A flat, greasy helical surface is easy to cover and hard to hold. Oily side chains gain by burying one another, but the charged and polar residues around them must keep water or find a partner. The problem here is to fill the greasy part snugly while satisfying its polar rim.

The target is the NifU C-terminal domain-containing protein of a bacterial NIF system; NifU proteins help assemble iron-sulfur clusters. The binder is a nanobody. Every structure and every binding effect described here is computed, not measured in a laboratory.

Target: MELNQKVKKIIDGVRPAVQADGGDVELVDVNAQTGVVTVRLHGACVGCALADITVHAGLEQRLRKSIPEITAVKVTA

Starting design: QVQLQESGGGLVQPGGSLRLSCAASGSDSDLIVMGWYRQAPGKQRELVAAILDNGRTYYADSVKGRFTISRDNAKNTVYLQMNSLKPEDTAVYYCTAADFEYLKHYWGQGTQVTVSS

Folding the sequences together gives this model.
Amino acid sequence: MELNQKVKKIIDGVRPAVQADGGDVELVDVNAQTGVVTVRLHGACVGCALADITVHAGLEQRLRKSIPEITAVKVTA
Amino acid sequence: QVQLQESGGGLVQPGGSLRLSCAASGSDSDLIVMGWYRQAPGKQRELVAAILDNGRTYYADSVKGRFTISRDNAKNTVYLQMNSLKPEDTAVYYCTAADFEYLKHYWGQGTQVTVSS
């Protein structure tokens, strides 16, 4: 399974929890050279400090635990 | 079901200190984040500080240098050390946490902090 597909599968796994809070998560980019995954947050909690922290940390820990090539998650506007 | 119990609020003079504690119970789930919000009368709730299970911290600009968040993962307890308190710190302080498995947020009932002469 390609790196992008592995990352997308994990992100899709957290989307129901984010959607229950009125938001969503979009996969923007997977940089195979750096291992950096870029996502965009959508919805009613955009700019909500705690929700952003929780989703960012939750995705980063899941991705790094499951995919050795991943080094970080970055949130873009 | 995670239950959060705050303690340590009260009345203090300007320049004083308080330490808030919040213990989580009722679940074996890992808590990826614990933190504190506050709400003053007539104002919107604002994040004061948060701490991840790996020790990374976040602070509101208004409390940086004065407040310190910490946690004891063995006790599932988060602390907020509040120094150099000002009247504008007066608010109800709410403990919050989120589990790792579902990213679900939990809230305490709040503890009053009043900074007044």
């Amino acid at each position: 399974m390609e790196l992008n597909q592995k990352v997308k599968k994990i992100i899709d796994g957290v989307r129901p929890a984010v959607q229950a809070d009125g938001g969503d998560v979009e996969l923007v980019d997977v940089n195979a050279q750096t291992g950096v995954v870029t996502v965009r947050l959508h919805g009613a909690c955009v700019g909500c400090a705690l929700a952003d922290i929780t989703v960012h940390a939750g995705l980063e820990q899941r991705l790094r635990k499951s995919i050795p090539e991943i080094t970080a998650v970055k949130v873009t506007a | 079901q995670v239950q959060l119990q705050e303690s340590g609020g009260g009345l203090v003079q300007p320049g004083g200190s308080l330490r808030l504690s919040c213990a989580a119970s009722g679940s074996d789930s890992d808590l990826i984040v614990m933190g504190w919000y506050r709400q003053a009368p007539g104002k919107q709730r604002e994040l004061v500080a948060a701490i991840l299970d790996n020790g990374r911290t976040y602070y509101a600009d208004s409390v940086k240098g004065r407040f310190t968040i910490s946690r004891d993962n063995a006790k599932n307890t988060v602390y907020l050390q509040m120094n150099s308190l000002k009247p504008e710190d007066t608010a109800v302080y709410y403990c919050t946490a989120a589990d790792f498995e579902y990213l679900k947020h939990y809230w305490g009932q709040g503890t009053q902090v009043t900074v007044s002469s």

Residues are numbered sequentially along each chain, not by an antibody scheme. On the target's helices, A49, L50, I53, T54 and A57 form a mostly greasy strip, with V14, A17, V18 and V55 close by. D21, H56, Q61 and R62 supply polarity and charge. The starting nanobody meets this site with all three CDRs and a few framework residues. It is the first running best, and each trial changes the running best of its moment.

## Trial 1: CDR3 at 102, 103 and 105

Q: The changes are Y102S, L103I and H105I. In the binder, Y102 only grazes target A17 and R62, L103 rests against T54, and H105 covers L50, A51 and T54 while hydrogen-bonding to T54. Can smaller or greasier side chains do this work?

A: The trio is predicted to be harmful, so the running best stays. I103 moves onto target A17, V18 and V55, but I105 keeps only L50 and A51, and S102 only grazes A17. The binder's F100 and E101 also lose their backbone hydrogen bonds to R62. Part of the cost is probably lost polar contact, since isoleucine's side chain cannot hydrogen-bond to T54.

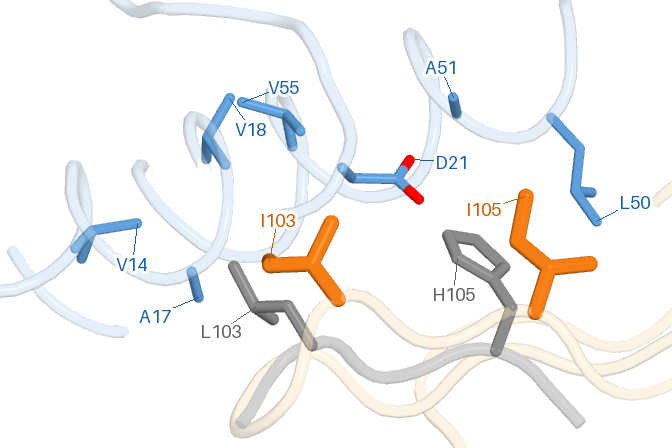
Binder changes L103I and H105I near target V18, L50, A51 and V55, with old side chains gray, new ones orange and target residues blue. Each close-up shows one of several predicted models, with close polar atoms joined by dashes; the text counts only contacts that most of the models share.

## Trial 2: CDR2 at 53, CDR3 at 103

Q: The changes are D53N and L103F. The binder's D53 hydrogen-bonds to target Q61, and L103 sits against T54. What happens when a charge is removed and an aromatic ring added?

A: Predicted affinity decreases, and the running best is unchanged. N53 keeps the bond to Q61, while F103 spreads over target V14, V18, T54, V55, G58 and R62. These contacts look richer, so they don't explain the result.

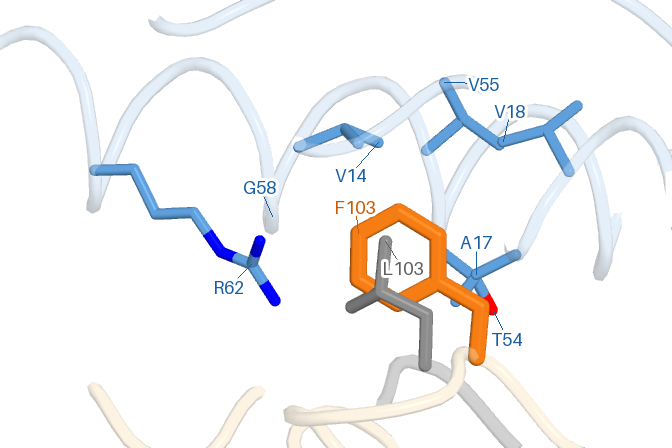
L103F in the binder, beside target V14, V18, T54, V55 and R62.

## Trial 3: CDR1 at 31, 32 and 33

Q: The changes are L31F, I32F and V33T. L31 has no steady contact with the target, I32 lies on A57 and Q61, and V33 lies on L50. Does CDR1 have room for two rings and a hydroxyl?

A: This version is expected to be a much weaker binder and is set aside. F32 reaches T54 and G58 but leaves Q61, while T33 stays on L50 and gains a hydrogen bond to T54. Elsewhere, D53 loses its bond to Q61, A98 leaves T54 and H105 leaves L50. The bulkier rings may be disturbing neighboring contacts.

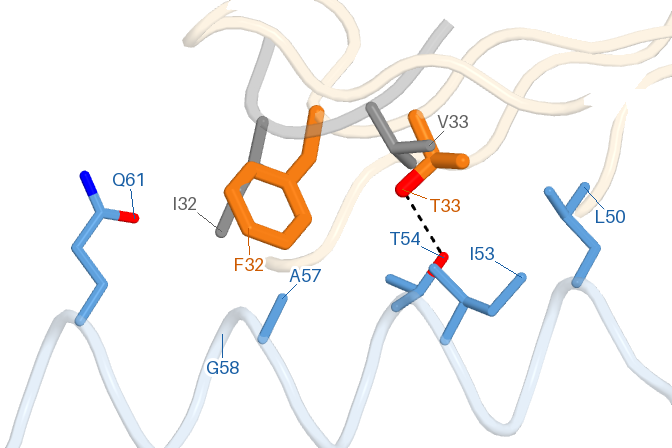
I32F and V33T in the binder, facing target L50, I53, T54, A57 and Q61.

## Trial 4: CDR1 at 32 and 34, CDR2 at 53

Q: The changes are I32F, M34R and D53S. I32 covers target A57 and Q61, M34 has no steady contact, and D53 hydrogen-bonds to Q61. Can the loops take a ring, a new positive charge and a shorter polar group?

A: The combination is predicted to be very harmful, and the running best stands. The model can't place this variant reliably against the target, so there are no contacts from which to assign blame.

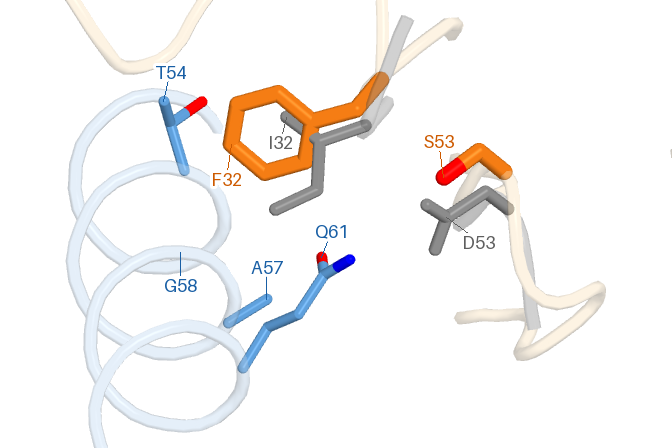
I32F and D53S in the binder, near target T54, A57, G58 and Q61.

## Trial 5: CDR1 at 33, CDR3 at 100

Q: The changes are V33I and F100L. V33 touches target L50; F100 lies against R62 and also hydrogen-bonds to it through its backbone. Is extra bulk at 33 a fair trade for a lost ring at 100?

A: Predicted affinity decreases sharply, so neither change is kept. I33 extends over L50, I53 and T54. L100 keeps the backbone bond but no longer covers R62, perhaps because leucine lacks phenylalanine's broad ring. The trial cannot separate the two effects.

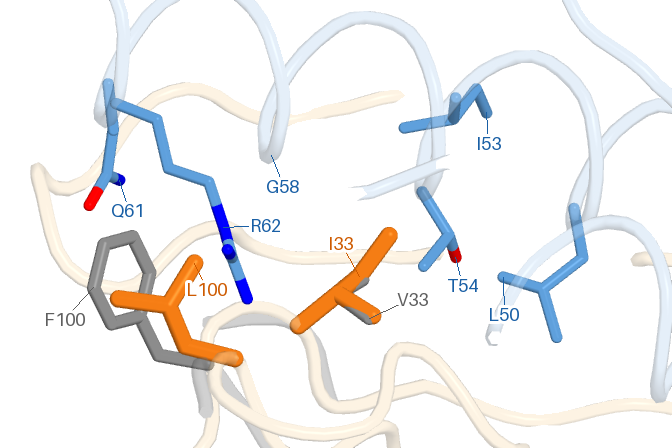
V33I and F100L in the binder, near target L50, I53, T54 and R62.

## Trial 6: CDR1 at 32, CDR2 at 58

Q: The changes are I32P and Y58N. I32 sits on target A57 and Q61, and Y58 on I53. Can a rigid proline and a small polar side chain replace them?

A: The pair is expected to be a far weaker binder, and the running best remains. No dependable placement emerges, so the contacts are silent on the cause. Proline does restrict the backbone, which may not suit this loop.

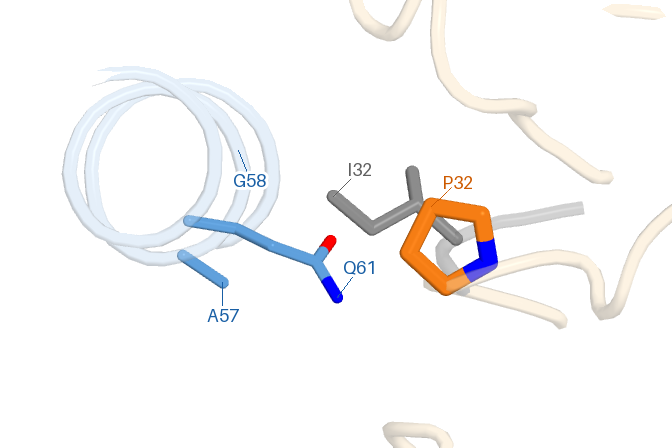
I32P in the binder, beside target A57, G58 and Q61.

## Trial 7: CDR1 again, with CDR2 at 56

Q: The changes are L31F, I32F, V33T and R56N. The first three repeat trial 3, replacing an idle L31, I32 on target A57 and Q61, and V33 on L50. R56 has no steady contact. Does removing its positive charge alter the picture?

A: This set is also predicted to be very harmful and goes no further. F32 again meets T54, A57 and G58, T33 again bonds to T54, and N56 finds no steady partner. D53 loses its hydrogen bond to Q61, a polar loss that may contribute, as it may in trial 3.

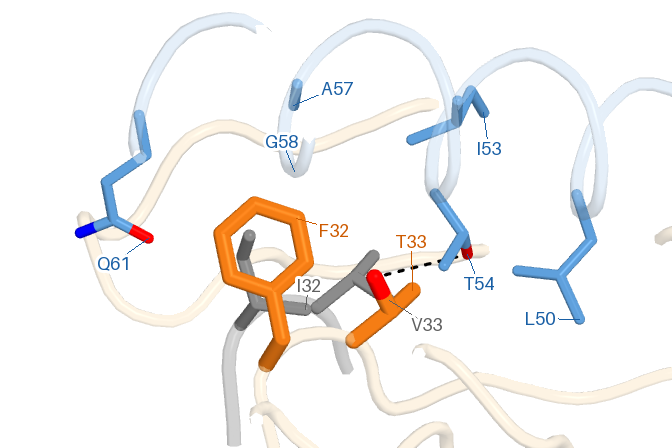
I32F and V33T in the binder, with R56N also present, near target L50, T54, A57 and Q61.

## Trial 8: CDR3 at 100 and 103

Q: The changes are F100Y and L103F. F100 covers target R62 and holds it with a backbone hydrogen bond; L103 rests on T54. Does a more aromatic CDR3 suit this surface?

A: On this background, predicted affinity decreases by a large margin, and the running best holds. Y100 keeps the backbone bond and adds G58 and Q61, while F103 covers V14, T54, V55 and G58. But I32 and D53 both lose their contacts with Q61. The larger side chains may gain their contacts at the neighbors' expense.

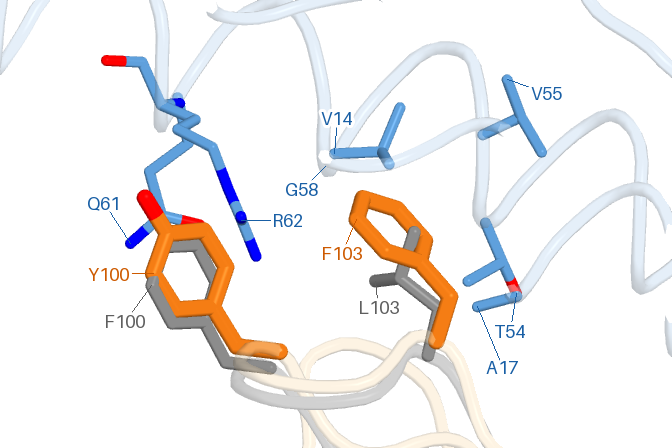
F100Y and L103F in the binder, near target V14, T54, V55, Q61 and R62.

## Trial 9: CDR1 at 32 and 33, CDR2 at 52

Q: The changes are I32S, V33P and L52F. I32 lies on target A57 and Q61, V33 on L50, and L52 on A57. Can a ring at 52 make up for less grease in CDR1?

A: The answer is a heavy predicted loss of affinity, and nothing is carried forward. The modelled complex is too uncertain to read contacts from. Serine's polarity is a plausible handicap beside A57, but the trial doesn't isolate it.

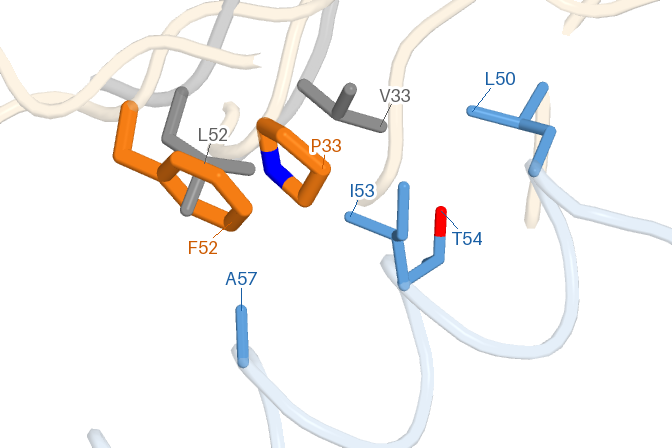
V33P and L52F in the binder, near target L50, I53, T54 and A57.

## Trial 10: CDR2 at 52, CDR3 at 102

Q: The changes are L52V and Y102T. L52 rests on target A57, and Y102 only skims A17 and R62. What does trimming both side chains do?

A: The pair is predicted to be helpful and becomes the running best. V52 stays on A57, and T102 skims the same two residues. V33 shifts from L50 to I53 and T54, and the binder's R56 forms a salt bridge with target E60. That pairing of opposite charges may help, though neither change can be credited alone.

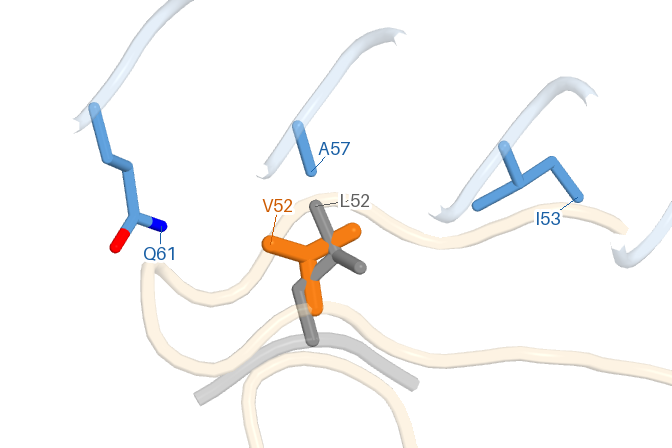
L52V in the binder, beside target I53, A57 and Q61.

## Trial 11: CDR3 at 100 and 103, new background

Q: F100Y and L103F return, now alongside V52 and T102. F100 still covers target R62 and bonds to it through its backbone, and L103 still rests on T54. Does the new background change the verdict?

A: It does: the pair is now predicted to be harmless, with affinity about level. The running best isn't replaced. Y100 keeps both contacts with R62, and F103 spans V14, V18, T54, V55, G58 and R62. This time no contacts with Q61 are lost, which may be why the penalty disappears.

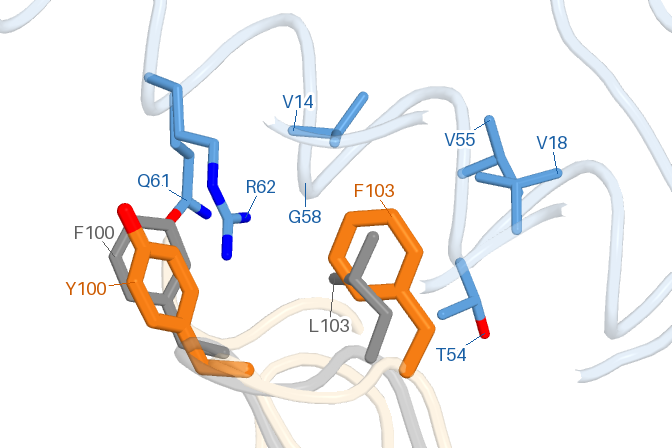
F100Y and L103F in the binder, near target V14, V18, T54, V55 and R62.

## Trial 12: CDR3 at 96 and 102

Q: The changes are T96N and T102N. T96 sits against target L50, while T102 grazes A17 and R62. Is asparagine a fair substitute for threonine here?

A: The double change is expected to be a much weaker binder and is dropped. N96 still meets L50, and N102 grazes only A17. V33 regains L50, but W107 leaves it and H105 loses its hydrogen bond to T54. Asparagine is more polar than threonine, a likely drawback beside greasy L50.

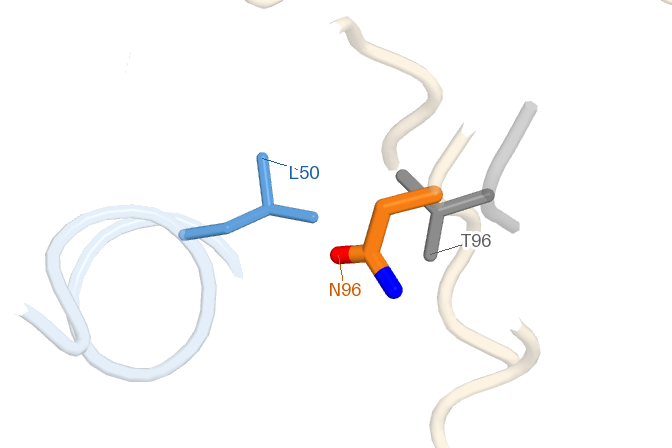
T96N in the binder, against target L50.

## Trial 13: CDR2 at 53 and 58, CDR3 at 98 and 102

Q: The changes are D53P, Y58R, A98L and T102L. D53 hydrogen-bonds to target Q61, Y58 covers I53, A98 touches T54, and T102 skims A17 and R62. Can the interface absorb all four?

A: They are predicted to be very harmful together, and the running best stays. With no trustworthy placement, the individual effects can't be untangled. One certain loss is chemical: proline's side chain cannot hydrogen-bond to Q61 as aspartate's does.

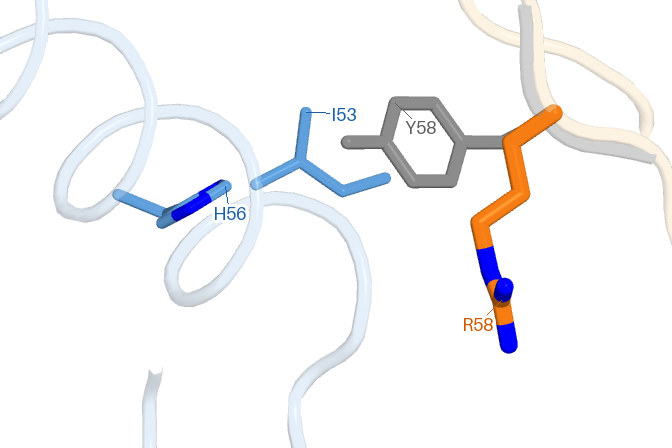
Y58R near target I53 and H56, with the variant laid onto the earlier design's pose.

## Trial 14: CDR2 at 56, CDR3 at 102

Q: The changes are R56E and T102Y. The binder's R56 forms a salt bridge with target E60, and T102 grazes A17 and R62. What follows from reversing the charge at 56 and restoring tyrosine at 102?

A: Predicted affinity decreases, and both changes are left behind. E56 has no steady contact, while Y102 grazes the same residues as before. The likeliest reason is charge: glutamate cannot form a salt bridge with E60, and like charges repel.

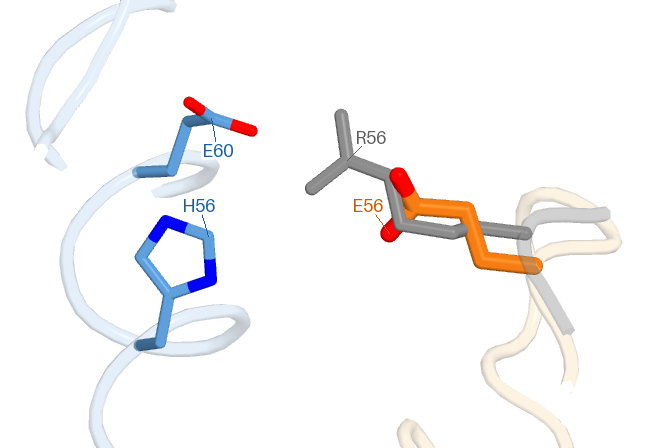
R56E in the binder, near target H56 and E60.

## Trial 15: CDR2 at 53, CDR3 at 100 and 103

Q: The changes are D53N, F100Y and L103F. D53 hydrogen-bonds to target Q61, F100 covers R62 and bonds to it through its backbone, and L103 rests on T54. What does D53N add to the pair from trial 11?

A: The trio is expected to be a stronger binder and becomes the running best. N53 keeps its bond to Q61, Y100 keeps R62, and F103 again covers V14, V18, T54, V55, G58 and R62. I32 leaves Q61, and R56 loses its salt bridge. Since the aromatic pair alone is level on this background, D53N appears to make the difference here, though the contacts don't show how.

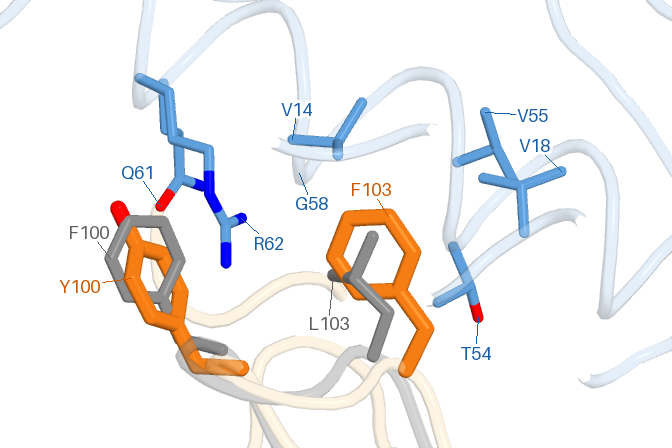
F100Y and L103F in the binder, with D53N also present, near target V14, V18, T54, V55 and R62.

## Trial 16: CDR2 at 54, CDR3 at 98

Q: The changes are N54K and A98Q. N54 lightly touches target Q61, and A98 sits on T54. Is there space for longer, more polar side chains?

A: This version is predicted to be very harmful, so the running best is kept. K54 makes fuller contact with Q61, Q98 stays on T54, and H105 gains a hydrogen bond to D21. In exchange, V33 leaves T54, F103 leaves V55 and H105 leaves L50. Extra bulk at 98 may be disturbing the greasy contacts around it.

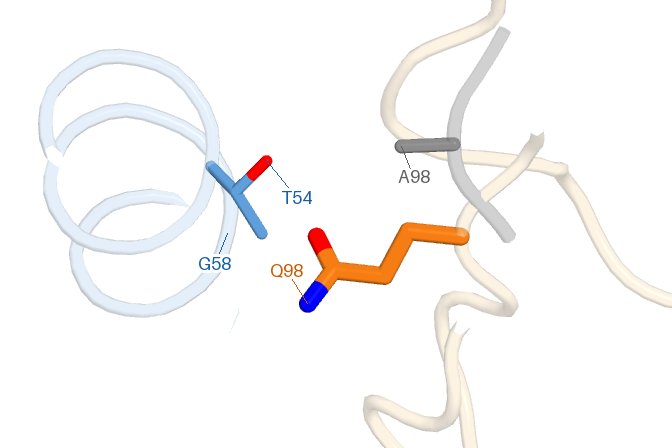
A98Q in the binder, near target T54 and G58.

## Trial 17: CDR2 at 50 and 58, CDR3 at 99 and 102

Q: The changes are A50L, Y58Q, D99E and T102N. The binder's A50 lightly touches target L50 and I53, Y58 covers I53, D99 has no steady contact, and T102 grazes A17. Can grease at 50 offset a lost ring at 58?

A: Together they are predicted to be helpful, and all four join the running best. The binder's new L50 covers target A49, L50 and I53, while Q58 and N102 make only light contact and E99 none. I32 regains Q61, V52 reaches I53, and R56 hydrogen-bonds to H56, though H105 leaves T54. Larger greasy cover from L50 is a likely contributor, but no variant isolates it.

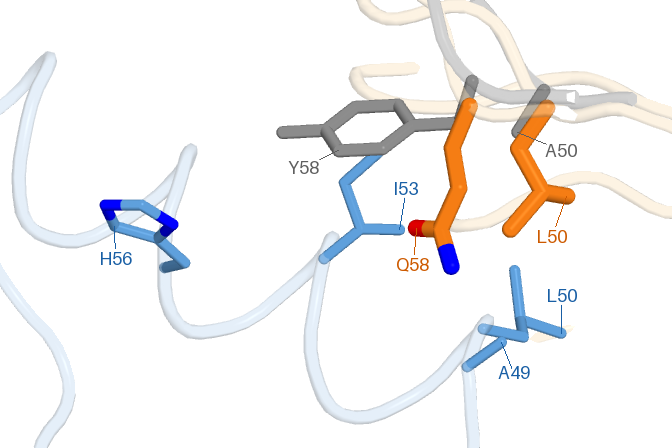
A50L and Y58Q in the binder, near target A49, L50, I53 and H56.

## Trial 18: CDR3 at 103 and 105

Q: The changes are F103I and H105L. F103 covers target V14, A17, V18, T54, V55, G58 and R62, and H105 rests on L50. Would branched, greasy side chains serve as well?

A: Predicted affinity decreases greatly, and the running best survives. I103 reaches only A17 and V18, L105 stays on L50, and R56 loses its hydrogen bond to H56. Isoleucine is probably too small to cover what phenylalanine covers.

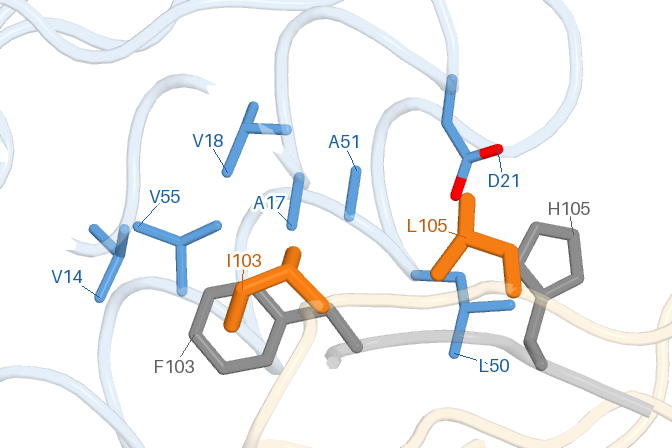
F103I and H105L in the binder, near target V14, A17, V18, L50 and V55.

## Trial 19: CDR2 at 56, CDR3 at 96

Q: The changes are R56M and T96K. R56 hydrogen-bonds to target H56, and T96 sits against L50. What if the positive charge leaves 56 and another appears at 96?

A: The swap is expected to give a far weaker binder, and the running best is retained. M56 turns to I53, K96 still touches L50, and H105 gains A51 and T54. However, V52 leaves I53 and A57, and Y37's side chain loses its hydrogen bond to the backbone of L50. A charged lysine beside greasy L50 is a plausible cause.

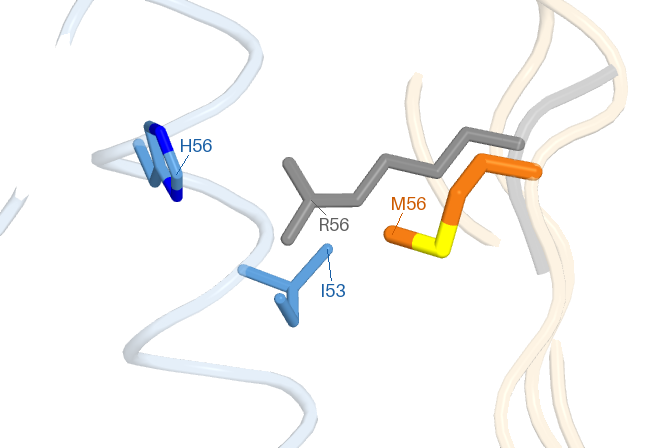
R56M in the binder, near target I53 and H56.

## The best design

The overall best is the design from trial 17, which is predicted to bind far better than the start. It carries A50L, L52V, D53N, Y58Q, D99E, F100Y, Y102N and L103F.

Final design: QVQLQESGGGLVQPGGSLRLSCAASGSDSDLIVMGWYRQAPGKQRELVALIVNNGRTQYADSVKGRFTISRDNAKNTVYLQMNSLKPEDTAVYYCTAAEYENFKHYWGQGTQVTVSS

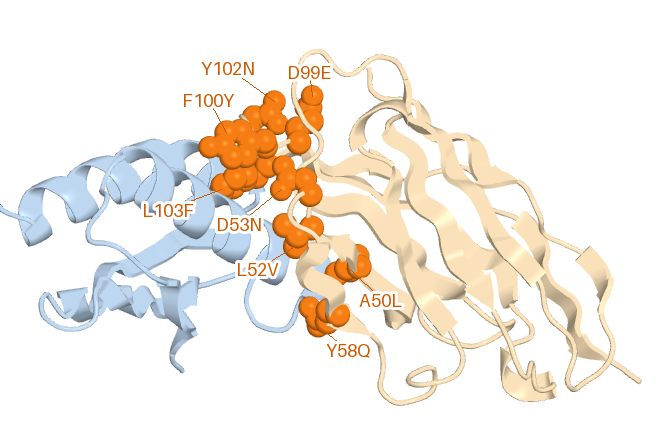
The whole final complex, with the target pale blue, the binder pale orange and the side chains that differ from the start shown as orange spheres.

## What this target wants from a binder

The predictions favor a greasy center with a polar edge. In the binder, I32, V33, L50 and V52 cover target L50, I53 and A57, helped by L47 and W107. Every replacement tried at 32 or 33 loses, though always in company, so keeping these modest aliphatic side chains is the safer choice.

Position 103 favors a broad aromatic ring, but only on the right background: L103F loses twice on the starting design, then is level or better once V52 and T102 are present. Isoleucine there loses both times. Y100 suits R62, with the backbones of 100 and 101 adding hydrogen bonds.

At the edge, position 53 wants a side chain that can hydrogen-bond to Q61. Asparagine looks best in the later background, though not in the first. Position 56 favors arginine, which can meet E60 or H56; asparagine, glutamate and methionine all appear in losing sets.

Small side chains are favored at 96 and 98, where threonine and alanine outlast every alternative tried. H105 is also worth keeping. Position 102 touches the target only lightly and tolerates threonine or asparagine in winning sets.

What to avoid, then, is proline in CDR1 or at 53, charge or extra polarity beside target L50, and negative charge near E60. Most of these warnings come from combined changes, so they are leanings rather than rules. New contacts alone are no guarantee either: several losing designs gain some.